User: The target is a DUF1795 domain-containing protein from Pseudomonas: MARYLTQDLNVDLGDEMPEDTTLNMLQFRERQTTLVIARSALPEHQTLDEAYAFQLDLLHKRLAALTCTDPVTVFIGKDKPVEGREAVLQFTHANKPMYQLQLACQLPGQQRLLVLNYSKHSALSEADIGHWRAIKDSLHFA

The starting design is a 73-residue minibinder: DEIEADPPNKKIKVKFPKREYGPLIELLFTFLLSSGIDFFVEFDSDDDYSYLYFRFESEEDFEEFLEFVREIQ

The two are predicted to dock like this:
């Protein structure tokens, strides 16, 4: 039985287990920040580093003015068993800046890449960075 | 990457290789969300490609998203 749980729903999807391609889009209107959580396949022949490098290379090709820090290793999840990569991105489109904090990791026991993107149209404040840190520290994988 | 616009109906179709799904949906939807654009979207795929079918109620939103998609092509 494929049971799908969200914050507001508990639904029985029947016998076929679906591939989860969901996208979470969360707005923090008071903070003027957004959190986007995206899921994608991790090819069997690729490591996390190779998959994230491909993603960043794609962004560099598509965003002429992108700056990106070298990814750093972070550990997340309960008792920190999950290895991830974190980078800071900045680009401008139509004179509107975008500042992003990104975390990429492989979902435990799956060939799936999870990316969290915390974004703001102005420089991230100390409070914004604290919020991002709290989000990362709270992660718990099912 | 292939973009097809239908301005009278404020629709935009975006076609891209499946391997680019994650980073592209992240980029596109981050832009839509952060820009406050109201949209409908339908997802589809075949063996090699992913497809996004966008529709907008606002001409301004349609034009803003079209400009972005053309820029990142």
């Amino acid at each position: 039985m494929a049971r799908y749980l969200t914050q507001d729903l508990n639904v029985d999807l029947g016998d076929e287990m679906p591939e989860d391609t969901t996208l979470n889009m969360l707005q923090f209107r008071e903070r003027q920040t957004t959190l986007v959580i995206a899921r994608s396949a991790l090819p069997e022949h690729q490591t996390l580093d190779e998959a994230y490098a491909f993603q960043l290379d794609l962004l560099h090709k598509r965003l002429a003015a992108l700056t990106c820090t070298d990814p750093v290793t972070v550990f997340i999840g309960k008792d920190k068993p999950v290895e991830g990569r974190e980078a800071v991105l900045q680009f401008t489109h139509a004179n509107k800046p975008m500042y992003q904090l990104q975390l990429a990791c492989q979902l435990p026991g799956q060939q799936r890449l999870l990316v969290l993107n915390y974004s703001k149209h102005s420089a991230l404040s100390e409070a914004d960075i604290g919020h991002w840190r709290a989000i990362k520290d709270s992660l718990h994988f099912a | 990457d292939e973009i097809e616009a239908d301005p009278p109906n404020k629709k935009i179709k975006v076609k891209f290789p499946k391997r680019e799904y994650g980073p592209l949906i992240e980029l596109l939807f981050t832009f839509l969300l952060s820009s406050g654009i109201d949209f409908f979207v339908e997802f589809d795929s075949d063996d090699d490609y992913s497809y996004l079918y966008f529709r907008f109620e606002s001409e301004e939103d349609f034009e803003e998203f079209l400009e972005f998609v053309r820029e990142i092509q």

Where do they meet?

Model: The site spans target strands carrying Met25, Val36, Phe91 and His93, and a helical stretch carrying Phe54, Gln55, Leu58 and Arg62. The binder's first helix makes most of the contacts, with its second helix near the target's His93 and Lys96. All structures here are computed, and every verdict on binding comes from a prediction about the interface, not a measurement.

User: The first round is T30S, in the binder's first helix, where Thr30 only grazes the target's Val36, Gln100, Asn117 and Ser119. What happens?

Model: Predicted binding is about the same, so the starting design remains the incumbent, the best so far. Serine brushes those residues and Met98. Threonine's extra methyl seems to contribute little.

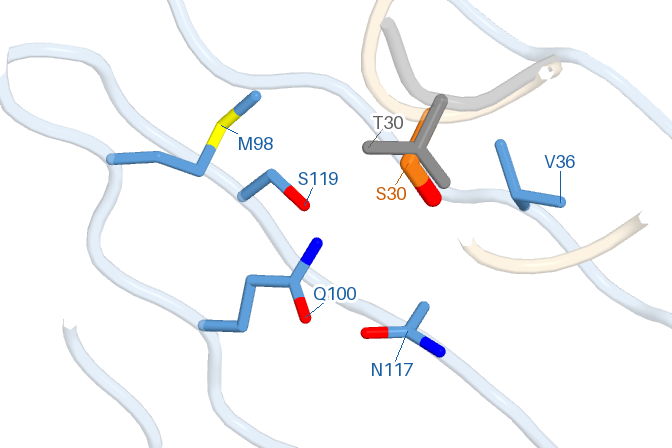
T30S near the target's Val36, Gln100 and Asn117, with the old side chain gray, the new one orange and target residues blue. Each close-up shows one of several predicted models, with close polar atoms joined by dashes; the description keeps to bonds found in a majority of the models.

User: In the second helix, Phe68 rests against the target's His93. What about F68Y?

Model: This variant is predicted to bind worse and is dropped. Its placement is too uncertain to read contacts from. The added hydroxyl may be hard to accommodate, but that is a guess.

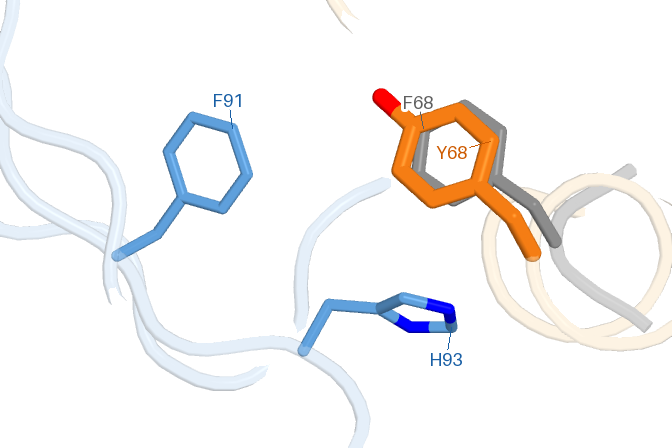
F68Y beside the target's Phe91 and His93.

User: And L24F? Leu24, in the first helix, lies against the target's Leu58 and Arg62.

Model: The prediction hardly moves, and leucine stays. Phenylalanine keeps Arg62 but loses Leu58, so the larger ring apparently finds no extra surface to use.

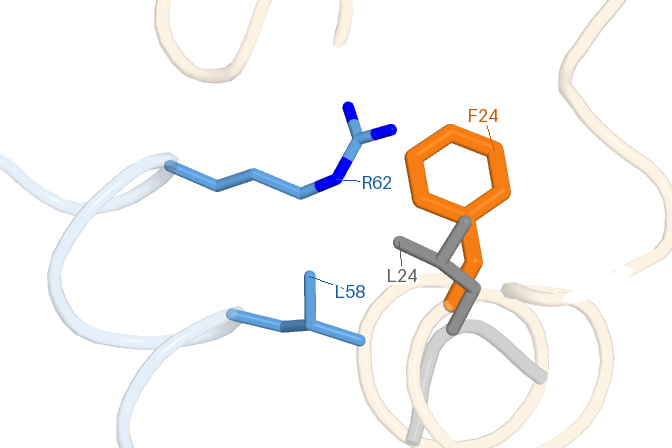
L24F with the target's Leu58 and Arg62.

User: Glu71, in the second helix, touches and hydrogen-bonds to the target's His93. How does E71W fare?

Model: It is predicted to bind better and becomes the incumbent. Tryptophan still meets His93 and also reaches the target's Leu63 and Phe91, while the binder's Glu67 picks up a hydrogen bond to His93. The broad ring probably helps by covering a greasy patch that suits glutamate poorly.

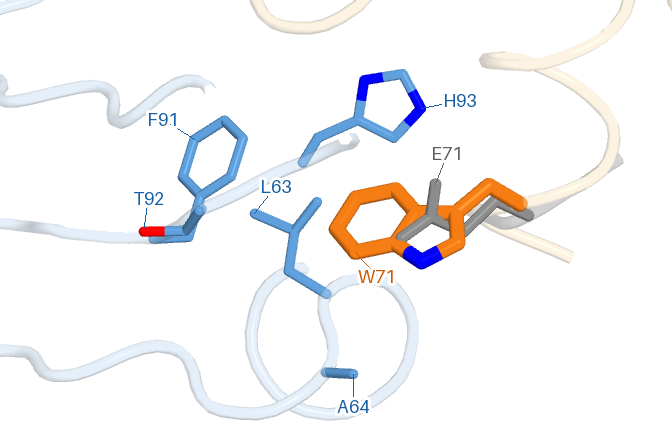
E71W among the target's Leu63, Phe91 and His93.

User: Next is R19I, early in the first helix, where Arg19 leans on the target's Phe54.

Model: Predicted binding stays level, and the swap is not kept. Isoleucine also leans on Phe54, which suggests that this contact needs carbon atoms more than a positive charge.

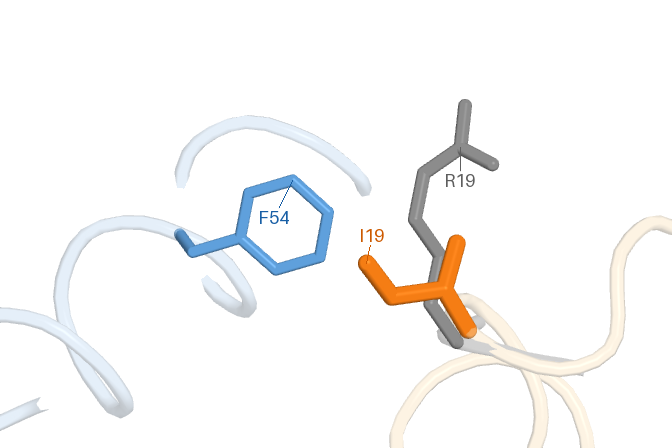
R19I next to the target's Phe54.

User: Glu26, in the first helix, hydrogen-bonds to the target's Gln55 and Gln102 and touches Val115 and Asn117. What does E26A do?

Model: The design is predicted to bind far worse, so glutamate stays. Alanine keeps only Asn117, and the binder's Pro23 and Leu24 both come off the target's Leu58. In this design, Glu26 may be what seats this part of the helix on the target's strands.

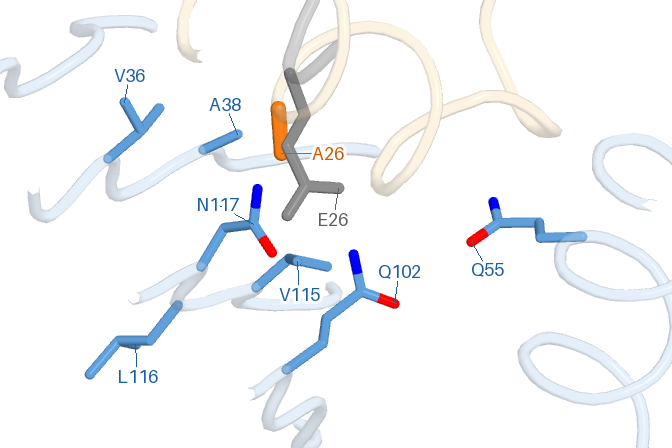
E26A with the target's Gln55, Gln102, Val115 and Asn117.

User: What about I25Y next door? Ile25 sits against the target's Leu23, in a loop.

Model: Tyrosine is predicted to bind worse and is set aside. It scarcely reaches Leu23, and the binder's contacts with the target's Leu58 thin out again. A long, rigid ring probably fits this spot less well than a compact aliphatic chain.

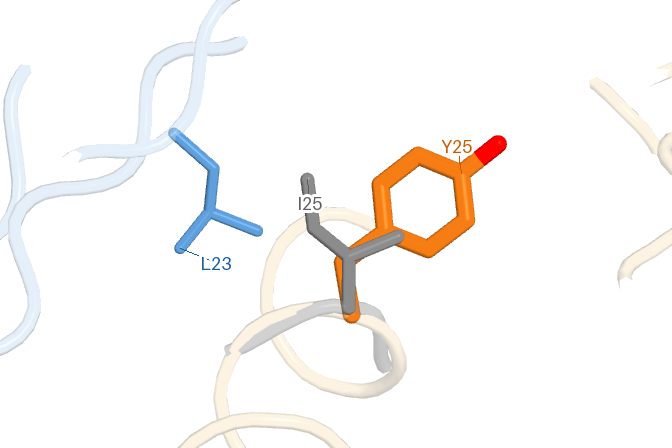
I25Y beside the target's Leu23.

User: Gly22, also in the first helix, only skims the target's Ser40. How does G22L do?

Model: Leucine is predicted to bind better, giving a new incumbent that also carries Trp71. It nestles against the target's Ala38, Arg39, Ser40, Leu113 and Val115, apparently filling a partly hydrophobic hollow that glycine leaves empty. Leucine also generally favors helices more than glycine does. The binder's Glu26 now lacks its hydrogen bond to Gln55 and makes one to the backbone of Ala38.

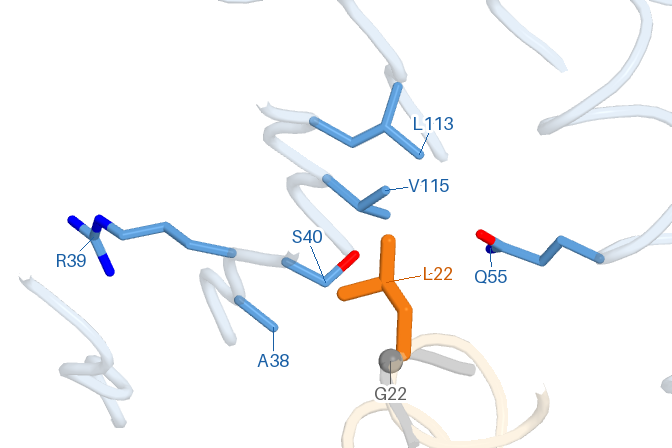
G22L among the target's Ala38, Ser40, Leu113 and Val115.

User: Now E20W, I25M, F29V and S34Q together, all in the first helix. What do the old residues touch, and what follows?

Model: Glu20 contacts the target's Leu58 and forms a salt bridge with Arg62. Ile25 touches the target's Leu23, Phe29 covers its Leu23 and Met25, and Ser34 hydrogen-bonds to its His121. The combination is predicted to bind worse and is discarded.

Trp20 adds the target's Phe54 but gives up the salt bridge, the new methionine keeps Leu23, and Val29 loses it. Gln34 gains hydrogen bonds to the target's Thr34 and Ser119 backbone. The losses may outweigh those gains, but no single swap can be blamed.

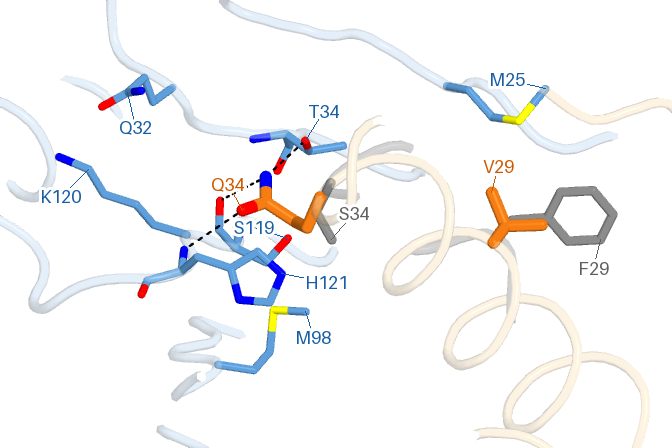
S34Q and F29V with the target's Met25, Thr34, Ser119 and His121.

User: The binder's Pro23 sits on the target's Gln55 and Leu58. Does P23A matter?

Model: There is no real change in predicted binding, and proline remains. Alanine holds both contacts and adds Leu59, so a small nonpolar side chain seems sufficient.

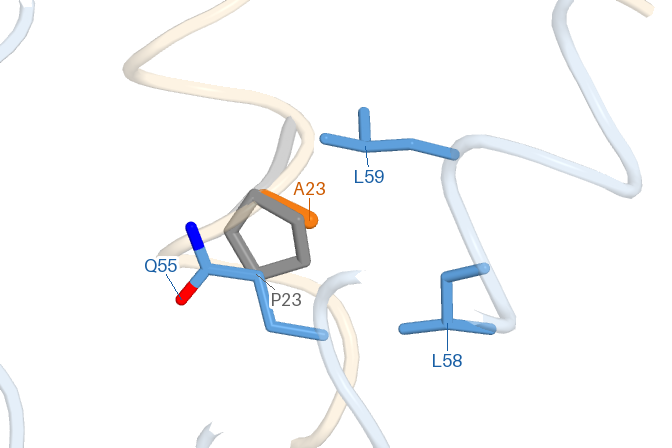
P23A against the target's Gln55, Leu58 and Leu59.

User: What about E26G? Glu26 now touches the target's Val36, Ala38 and Val115, and bonds to the Ala38 backbone.

Model: It is predicted to bind about as well as the incumbent, which stays. Glycine merely brushes Val36 and Asn117. The contrast with E26A may come from Leu22, which now grips Ala38 and Val115 and could make glutamate dispensable. Alanine is not tested alongside Leu22, so that remains an inference.

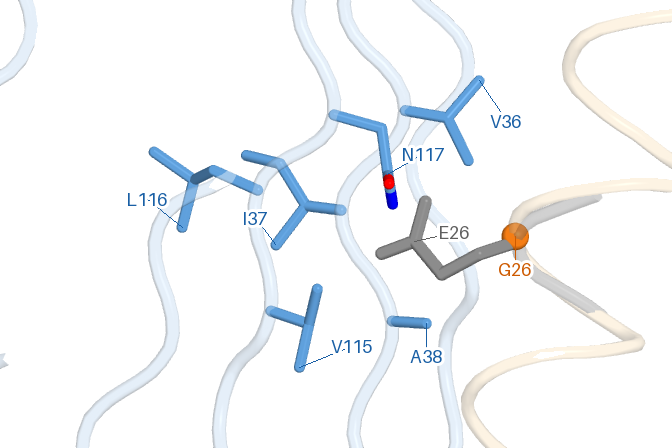
E26G near the target's Val36, Ala38, Val115 and Asn117.

User: This round combines I3V, E26G, T30S and F31W. Ile3, in the first strand, has no lasting target contact, and Glu26 sits as before. Thr30 now touches the target's Met98, and Phe31, beside it in the helix, touches His93.

Model: Together they are predicted to bind better, and all four enter the incumbent. Val3 still makes no lasting contact, Gly26 only grazes the target's strands, and Ser30 hydrogen-bonds to Gln100. Trp31 spreads across the target's Phe91, His93, Lys96, Met98 and His121.

That wider coverage is a plausible source of the gain, since E26G and T30S each change little alone. But F31W is never isolated, and the swaps may work jointly.

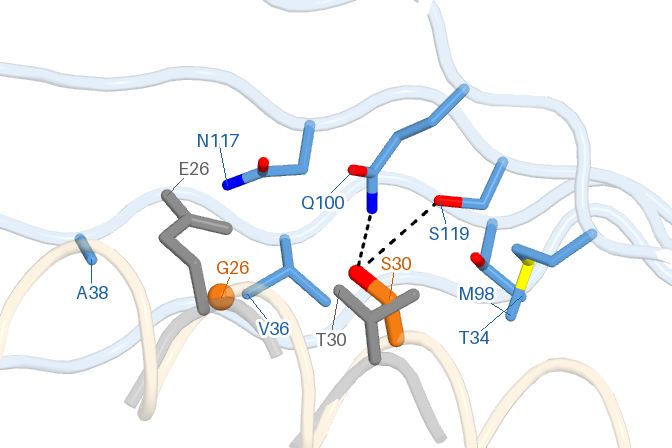
T30S and E26G with the target's Val36, Met98, Gln100 and Asn117.

User: In the second helix, Glu64 forms a salt bridge with the target's Lys96. What comes of E64Q?

Model: The predicted difference is negligible, so the swap is left behind. Glutamine makes only glancing contact with Lys96. The salt bridge seems to be worth little, as is common where water competes for the charges.

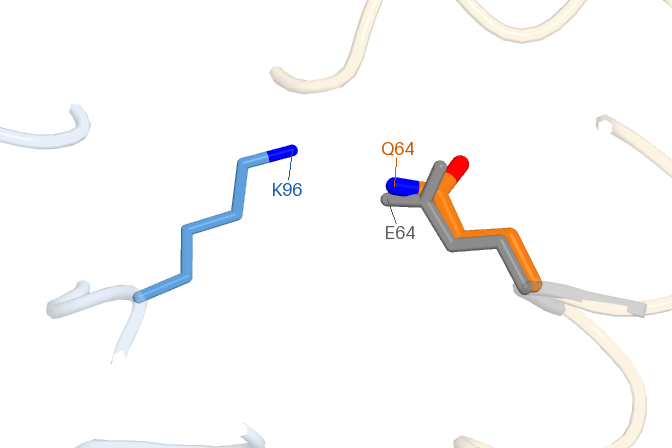
E64Q beside the target's Lys96.

User: And E67S, a turn along? Glu67 lies against the target's His93.

Model: Predicted binding holds steady, and glutamate is retained. Serine hydrogen-bonds to His93, so either polar side chain appears to serve.

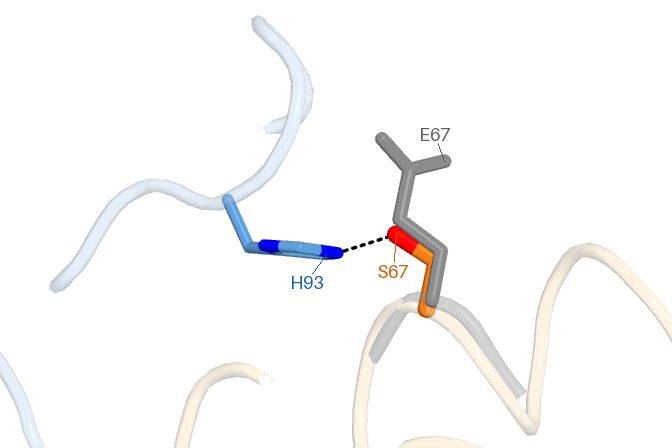
E67S next to the target's His93.

User: Now F29L, S30G, W31S and W71S together. Phe29 covers the target's Leu23, Met25 and Val36, and Ser30 bonds to Gln100. Both tryptophans lie on Phe91 and His93, with Trp31 extending to Lys96, Met98 and His121, and Trp71 to Leu63.

Model: This design is predicted to bind far worse, leaving the incumbent in place. Leu29 keeps the same partners, but Gly30 loses the hydrogen bond. Ser31 retains only Phe91 and a hydrogen bond to His93, and Ser71 hardly reaches Arg62 and Leu63. The binder's Pro23 also shifts off the target's Leu58 and Leu59. Stripping both large rings from the Phe91 patch is the likeliest cause, though the four effects cannot be separated.

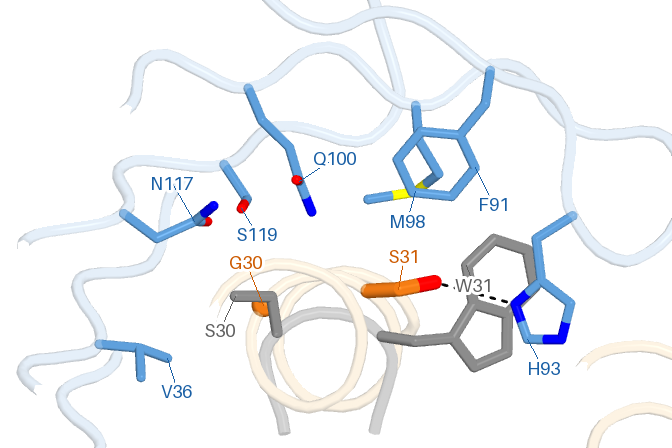
W31S and S30G with the target's Phe91, His93, Met98 and Gln100.

User: Gln73, at the binder's tail, just brushes the target's Arg62. What does Q73E do?

Model: The prediction is essentially unchanged, and glutamine stays. Glutamate forms no lasting contact despite the nearby positive charge, perhaps because the chain end is too mobile.

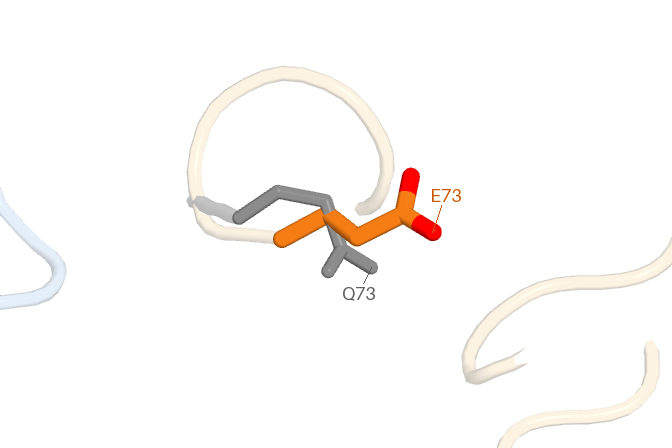
Q73E, with no target residue close enough to be drawn.

User: How about S34V? The binder's Ser34 hydrogen-bonds to the target's Thr34 and touches Met98 and His121.

Model: It is a tie in predicted binding, so serine is kept. Valine touches those residues plus Ser119 and Lys120, while the binder's Ser35 loses its hydrogen bond to Lys96. Added packing may roughly offset the lost polar contacts.

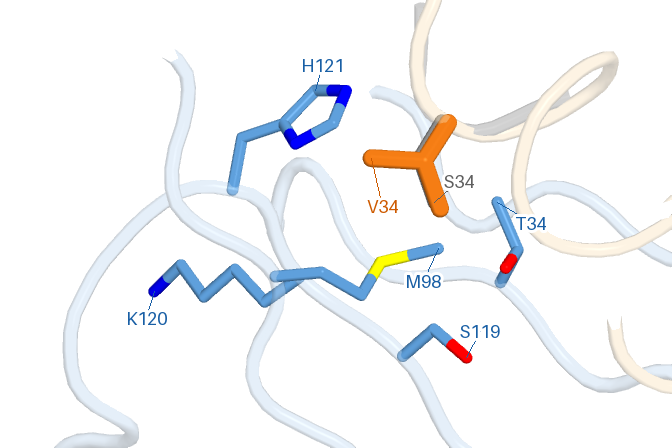
S34V among the target's Thr34, Met98, Ser119 and His121.

User: What does P23A do in the present incumbent, where Pro23 touches the target's Gln55, Leu58 and Leu59?

Model: Once again it is predicted to bind neither better nor worse, and is not adopted. Alanine keeps those contacts and adds a backbone hydrogen bond to Gln55, which proline, lacking an amide hydrogen, cannot donate. That bond brings no evident benefit.

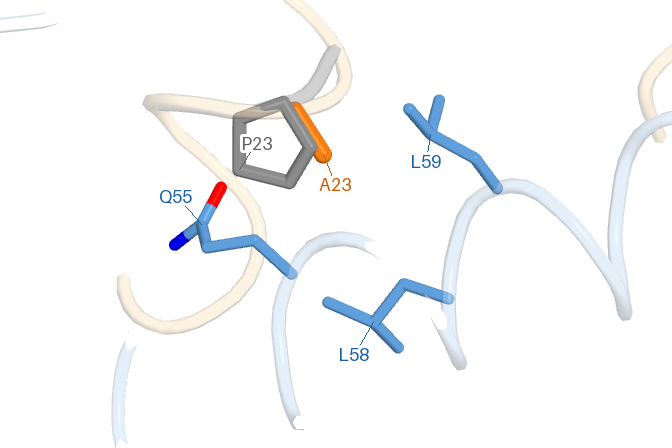
P23A with the target's Gln55, Leu58 and Leu59.

User: Which design is best overall?

Model: The one carrying I3V, G22L, E26G, T30S, F31W and E71W. It has a confidently modelled interface and is predicted to bind far better than the start: DEVEADPPNKKIKVKFPKREYLPLIGLLFSWLLSSGIDFFVEFDSDDDYSYLYFRFESEEDFEEFLEFVRWIQ

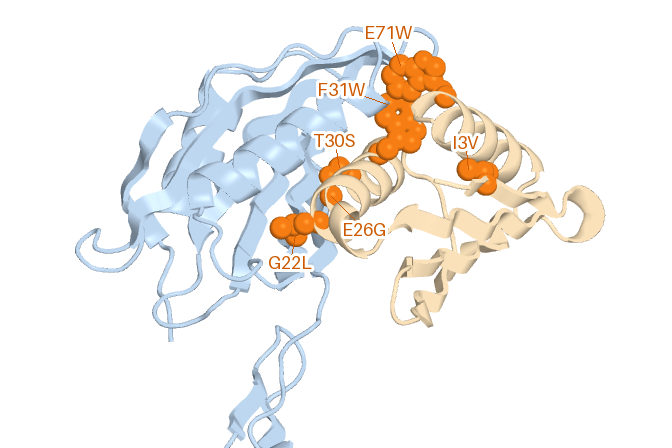
The final complex, with the target pale blue, the binder pale orange and side chains that differ from the start as orange spheres.

User: So what does this target want from a binder?

Model: The predictions chiefly favor hydrophobic coverage of two areas. One is the hollow by the target's Ala38, Leu113 and Val115, filled by leucine at binder position 22. The other surrounds the target's Leu63, Phe91 and His93, and favors tryptophan at binder position 71, phenylalanine at 68 and, on less direct evidence, tryptophan at 31.

Around these, the favored binder has isoleucine at 25 and phenylalanine at 29 against the target's Leu23, a small residue at 23, and Glu20 paired with the target's Arg62, though that pair is never tested alone. Binder positions 19, 24, 34, 64, 67 and 73 tolerate the single swaps tried, and added hydrogen bonds are no guarantee of a gain.

The predictions argue against tyrosine at binder positions 25 or 68, against shrinking both tryptophans, and against trimming Glu26 to alanine while position 22 is still glycine.